Researcher: A leucine on a target helix, ringed by binder side chains, marks this site. The target is an XRE family transcriptional regulator from the Bacteroidota/Chlorobiota group: MKTYTLDEVQDKLIGKHGTPERERFEYELQMDLIGQAIKQTRQERNLTQEALGKLIGVQKSQISRIESNASNVTIDTLMRVFNALQAKVKFQVELPHCKISVGQ

Our starting design is a 73-residue minibinder: SLSKEEIVQGLIAAGISEASGREIVRRAKIRPSQSPRTQAQKLLDALVREEAKAGLSDEVKIEAASLLLAMGQ

Modeller: Every structure and outcome here is computed, not measured. Each step edits the best design so far, the template.

Researcher: Take A to W at position 40, in binder helix 3, where alanine rests against that leucine, L13. What's it likely to do to binding?

Modeller: Likely diminish it greatly. No reliable binding arrangement emerges, suggesting there is no room for tryptophan's rings. Alanine stays.

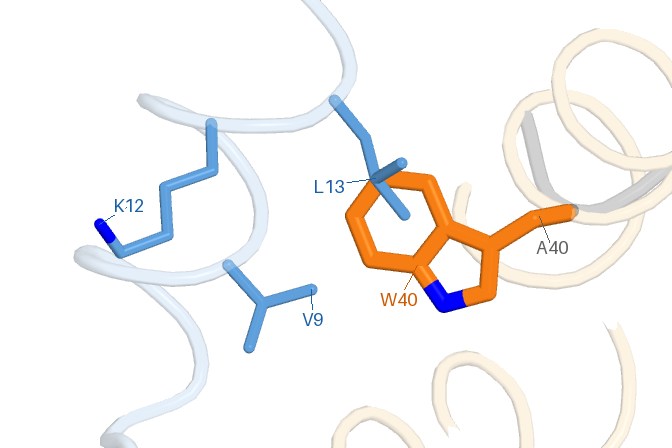
A to W at position 40, overlaid on the template's pose near target V9, K12 and L13, with the old side chain gray, the new orange and target residues blue. Each close-up shows one of several predicted models, with close polar atoms joined by dashes; the text counts only contacts that most of the models share.

Researcher: Binder V48 touches target L6, F25 and L29, while I62, in binder helix 4, touches target T3 and Y4. What happens to affinity with V to R at position 48 and I to H at position 62?

Modeller: Predicted affinity rises, and both edits enter the template. R48 keeps target L29, hydrogen-bonds to Q10 and forms a salt bridge with E26. H62 meets target T5 and hydrogen-bonds to the L6 backbone. Satisfying these polar partners probably helps, though this step cannot divide the credit.

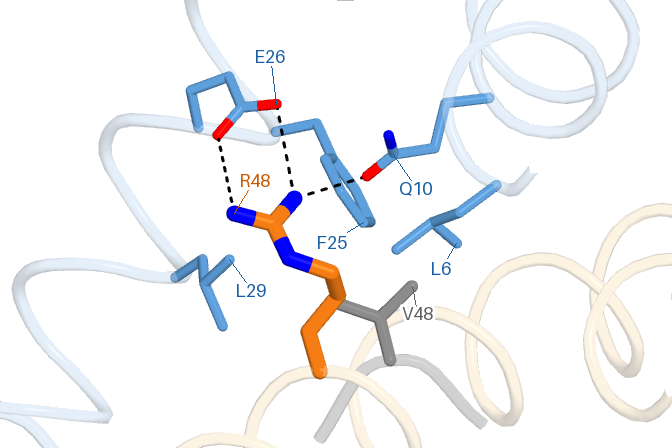
V to R at position 48, with target L6, Q10, F25, E26 and L29.

Researcher: True or false: R to K at position 48, replacing the arginine that reaches target Q10, E26 and L29, would outperform the template.

Modeller: False, they are predicted to tie, so arginine stays. Lysine loses the salt bridge but hydrogen-bonds to target Q10 and lies against Q10, F25 and L29. The added packing may compensate.

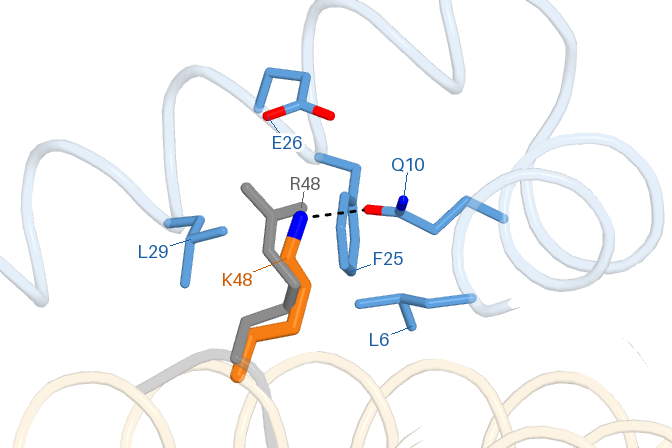
R to K at position 48, with target Q10, F25, E26 and L29.

Researcher: Binder D45, in helix 3, touches target F25 and sits near the similarly negative D32. With D to Q at position 45, would the complex be more or less stable?

Modeller: About equally stable in the model, so the template stands. Glutamine keeps target F25 and removes the repulsion, which apparently isn't enough.

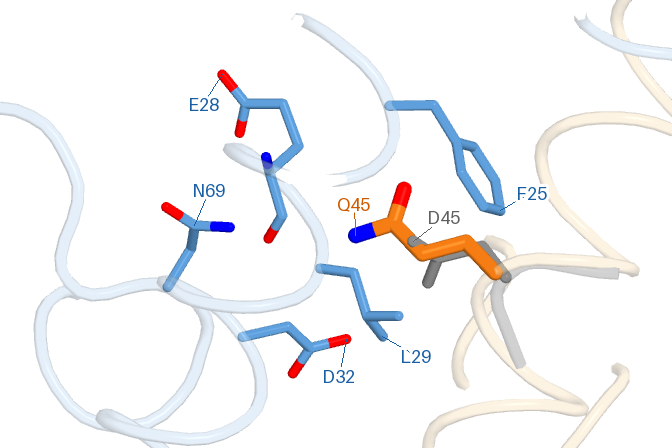
D to Q at position 45, with target F25, E28, L29 and D32.

Researcher: In helix 4, binder A65 touches target L6 and V9, and binder S66 hydrogen-bonds to target Y4's backbone. Explain whether A to W at position 65 with S to Q at position 66 gains or loses affinity.

Modeller: Neither; predicted affinity is conserved, and the pair is set aside. W65 touches target L6, while Q66 keeps the backbone bond and adds target T3. Binder L44 loses target V9, Q10 and L13, so gains and losses may cancel.

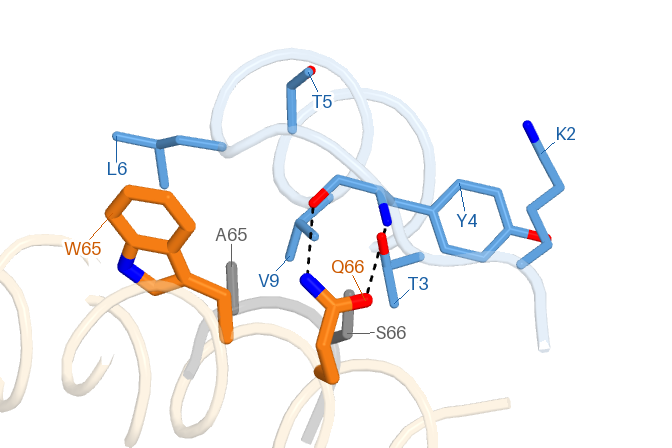
A to W at position 65 and S to Q at position 66, with target T3, Y4, L6 and V9.

Researcher: Binder L44 nestles among target V9, Q10, L13, I14 and F25; binder D45 also touches F25. What are L to K at position 44 and D to N at position 45 likely to do to binding?

Modeller: Likely diminish it sharply, so neither is kept. The complex cannot be modelled with confidence. I suspect the cost of burying lysine's charge among nonpolar groups, but the edits aren't separated.

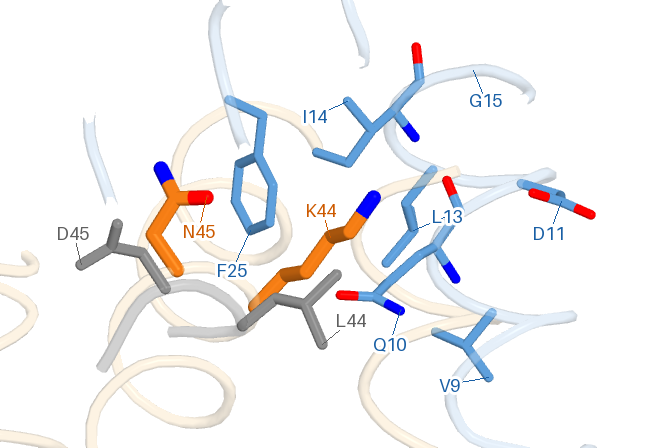
L to K at position 44 and D to N at position 45, overlaid on the template's pose near target V9, L13, I14 and F25.

Researcher: Binder S66 bonds to target Y4's backbone, and binder L69, further along helix 4, contacts target Y4, V9, K12 and L13. What happens to affinity with S to Y at position 66 and L to K at position 69?

Modeller: Predicted affinity falls steeply, and both are dropped. There is no dependable structure to inspect. Lysine may suit the greasy patch beside target K12 poorly, tyrosine may crowd the backbone, or both.

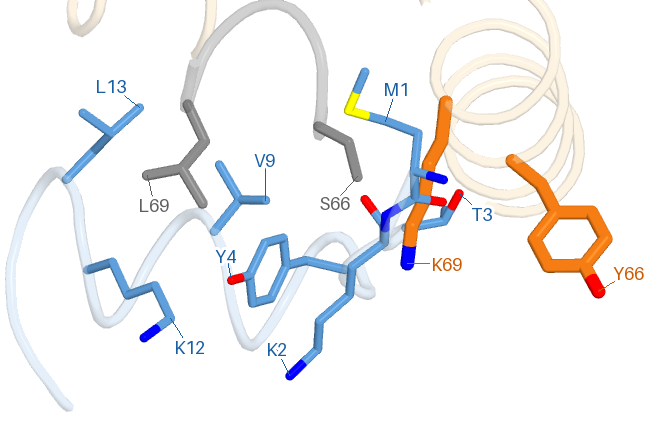
S to Y at position 66 and L to K at position 69, overlaid on the template's pose near target Y4, V9, K12 and L13.

Researcher: Binder R27, in helix 2, hydrogen-bonds to target Q36; K61, in binder helix 4, grazes target L6. True or false: R to P at position 27 with K to H at position 61 would outperform the template.

Modeller: False, it is predicted to underperform badly, and the template stands. H61 settles against target L6, but P27 has no lasting contact, and binder H62 and A65 lose their links to L6. Proline may distort helix 2, though either edit could be responsible.

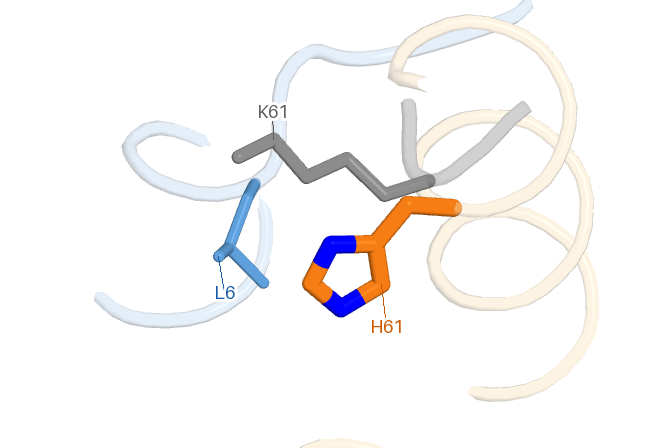
K to H at position 61, with target L6.

Researcher: Binder H62 touches target T5 and bonds to the L6 backbone. With H to L at position 62, would the complex be more or less stable?

Modeller: Much less stable, by prediction, so histidine stays. Leucine only brushes target T3 and Y4, and binder L44 loses target V9 and L13. Leucine's side chain cannot hydrogen-bond, which probably removes an anchor.

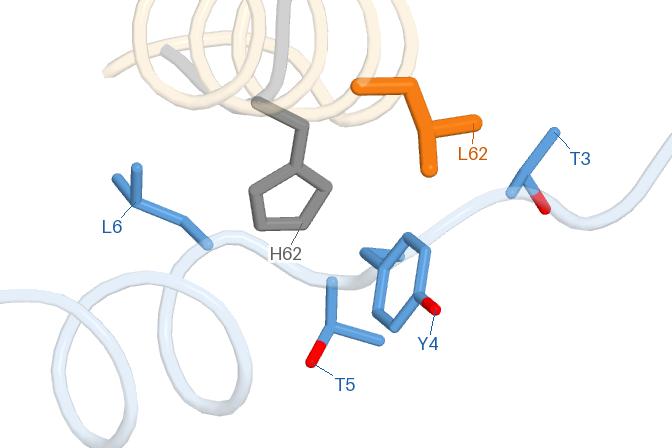
H to L at position 62, with target T3, Y4, T5 and L6.

Researcher: Binder Q41, in helix 3, hydrogen-bonds to target L13's backbone and touches I14. Explain whether Q to W at position 41 gains or loses affinity.

Modeller: It loses a great deal of predicted affinity, so glutamine remains. Tryptophan gives up the bond and contacts target I14 and F25, both of which binder L44 loses. The ring seems to displace its neighbour.

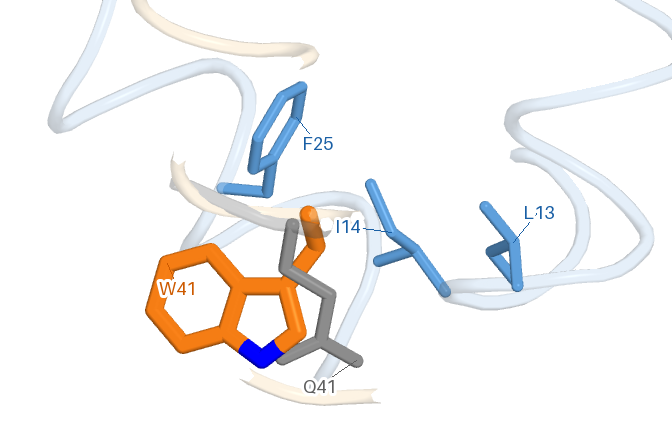
Q to W at position 41, with target L13, I14 and F25.

Researcher: Back to binder D45, against target F25 and near D32. What's D to P at position 45 likely to do to binding?

Modeller: Likely nothing, and the template is unchanged. Proline keeps target F25, while binder R27 gains a salt bridge to target D32 and a bond to the S68 backbone. These may offset proline's usual cost in a helix and contacts lost with target V9 and T3.

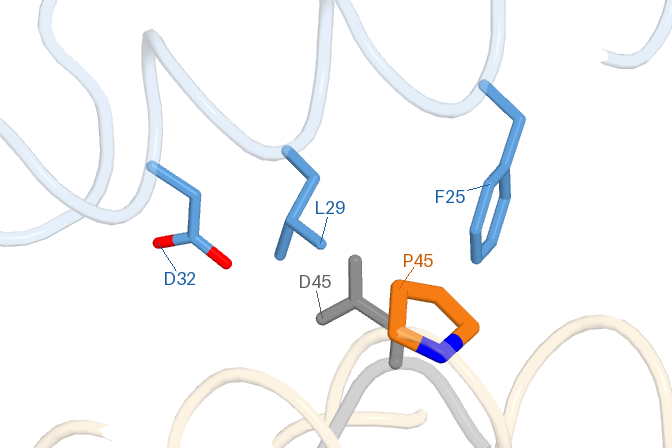
D to P at position 45, with target F25, L29 and D32.

Researcher: What happens to affinity with L to N at position 44 alone, replacing the leucine amid target V9, Q10, L13, I14 and F25?

Modeller: Computed affinity falls heavily, so leucine stays. Asparagine keeps target V9 and Q10 and bonds to the L6 backbone, but loses L13, I14 and F25. A hydrogen bond apparently cannot repay that hydrophobic burial.

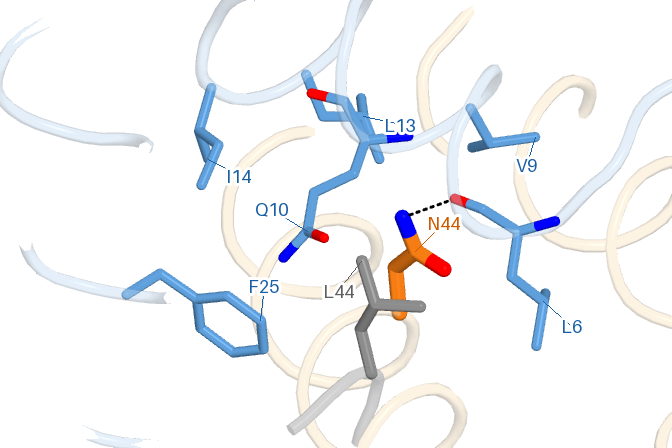
L to N at position 44, with target L6, V9, Q10, L13, I14 and F25.

Researcher: Binder R49, in helix 3, lies against target D32 and L33, with a salt bridge to D32 and a backbone hydrogen bond to Q36. True or false: R to V at position 49 would outperform the template.

Modeller: True, it is predicted to bind better and becomes the template. Valine gives up both polar links but touches target D32, L33 and Q36. Binder Q41 and K53 regain packing against target L13 and Q36, respectively. A compact side chain may let the helix sit more snugly.

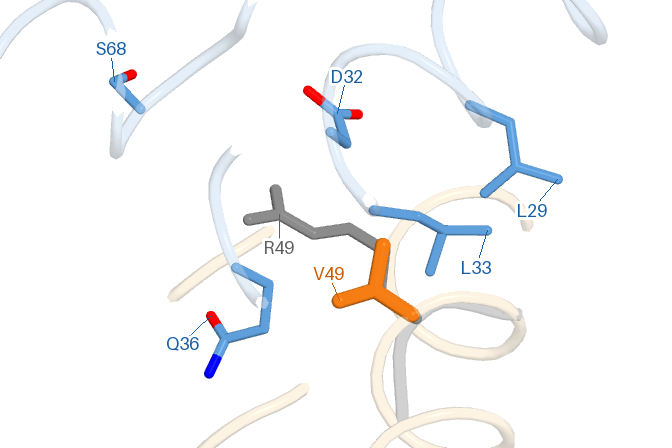
R to V at position 49, with target D32, L33 and Q36.

Researcher: If H to D at position 62 replaced the histidine holding target T5 and the L6 backbone, would the complex be more or less stable?

Modeller: About equally stable, as modelled, so histidine is retained. Aspartate makes the same contacts, suggesting that the hydrogen bond matters more than the ring.

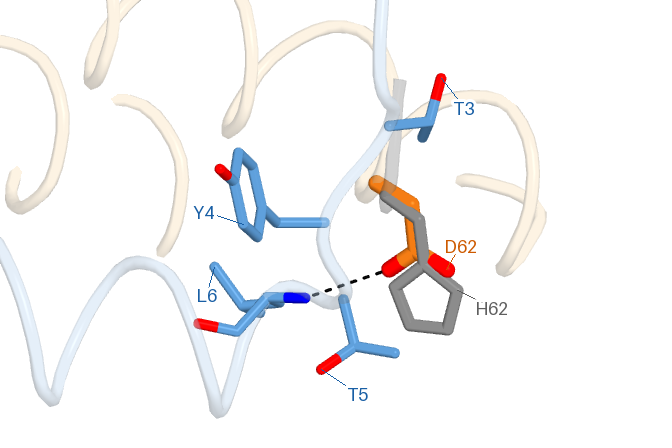
H to D at position 62, with target T3, Y4, T5 and L6.

Researcher: Explain whether H to N at position 62, at those same target T5 and L6 contacts, gains or loses affinity.

Modeller: Neither; expected affinity is conserved, and the template stands. Asparagine preserves both contacts, although binder L69 slips off target L13. Position 62 appears to need hydrogen bonding, with or without a charge.

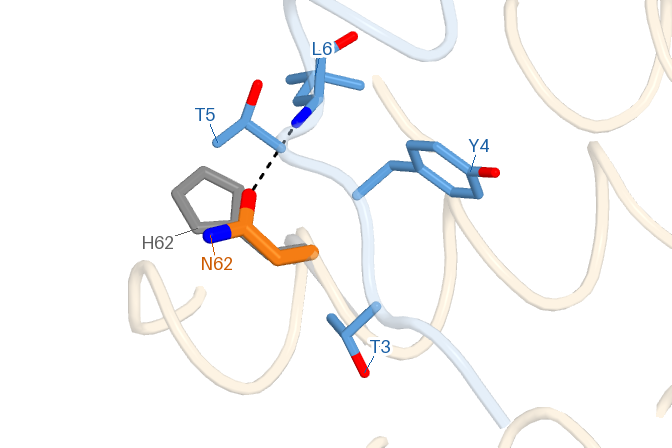
H to N at position 62, with target T3, Y4, T5 and L6.

Researcher: Binder D45 still touches target F25 and faces D32. What's D to R at position 45 likely to do to binding?

Modeller: Likely enhance it, and the edit is kept. Arginine stretches along target F25, E28 and L29 and forms a salt bridge with D32. Glutamine and proline only tie, so attraction and extra packing probably add what removing repulsion does not. Those variants still carry binder R49, however, so the comparison is imperfect.

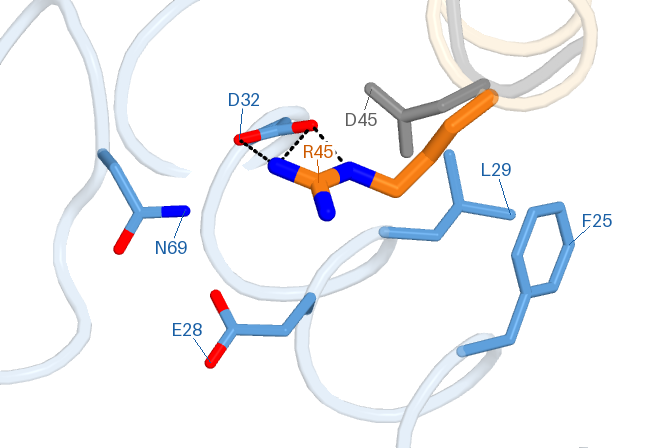
D to R at position 45, with target F25, E28, L29 and D32.

Researcher: Which design is best overall?

Modeller: The one carrying R45, R48, V49 and H62, predicted to bind far better than the start, with a confidently modelled interface: SLSKEEIVQGLIAAGISEASGREIVRRAKIRPSQSPRTQAQKLLRALRVEEAKAGLSDEVKHEAASLLLAMGQ

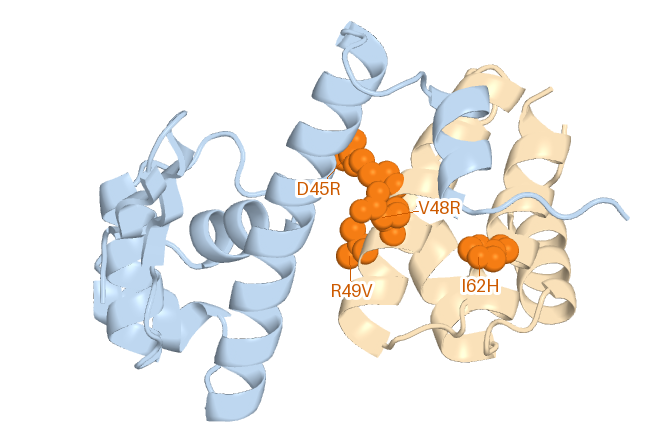
The final complex, target pale blue and binder pale orange, with side chains that differ from the start as orange spheres.

Researcher: What does this target want from a binder?

Modeller: The predictions favor a hydrophobic centre with polar anchors, carried by binder helices 3 and 4. Keep leucine at 44 against target V9, L13, I14 and F25, a small residue at 40, and probably leucine at 69. The target's backbone is best met by glutamine at 41 and by histidine, aspartate or asparagine at 62. Around these, the models prefer arginine at 45 for target D32, compact valine at 49, and probably arginine or lysine at 48 for target Q10.

They disfavor bulky rings at 40 or 41, a polar residue at 44 and leucine at 62. Tyrosine at 66 with lysine at 69, and proline at 27 with histidine at 61, are pairs to avoid, though the individual effects remain unresolved.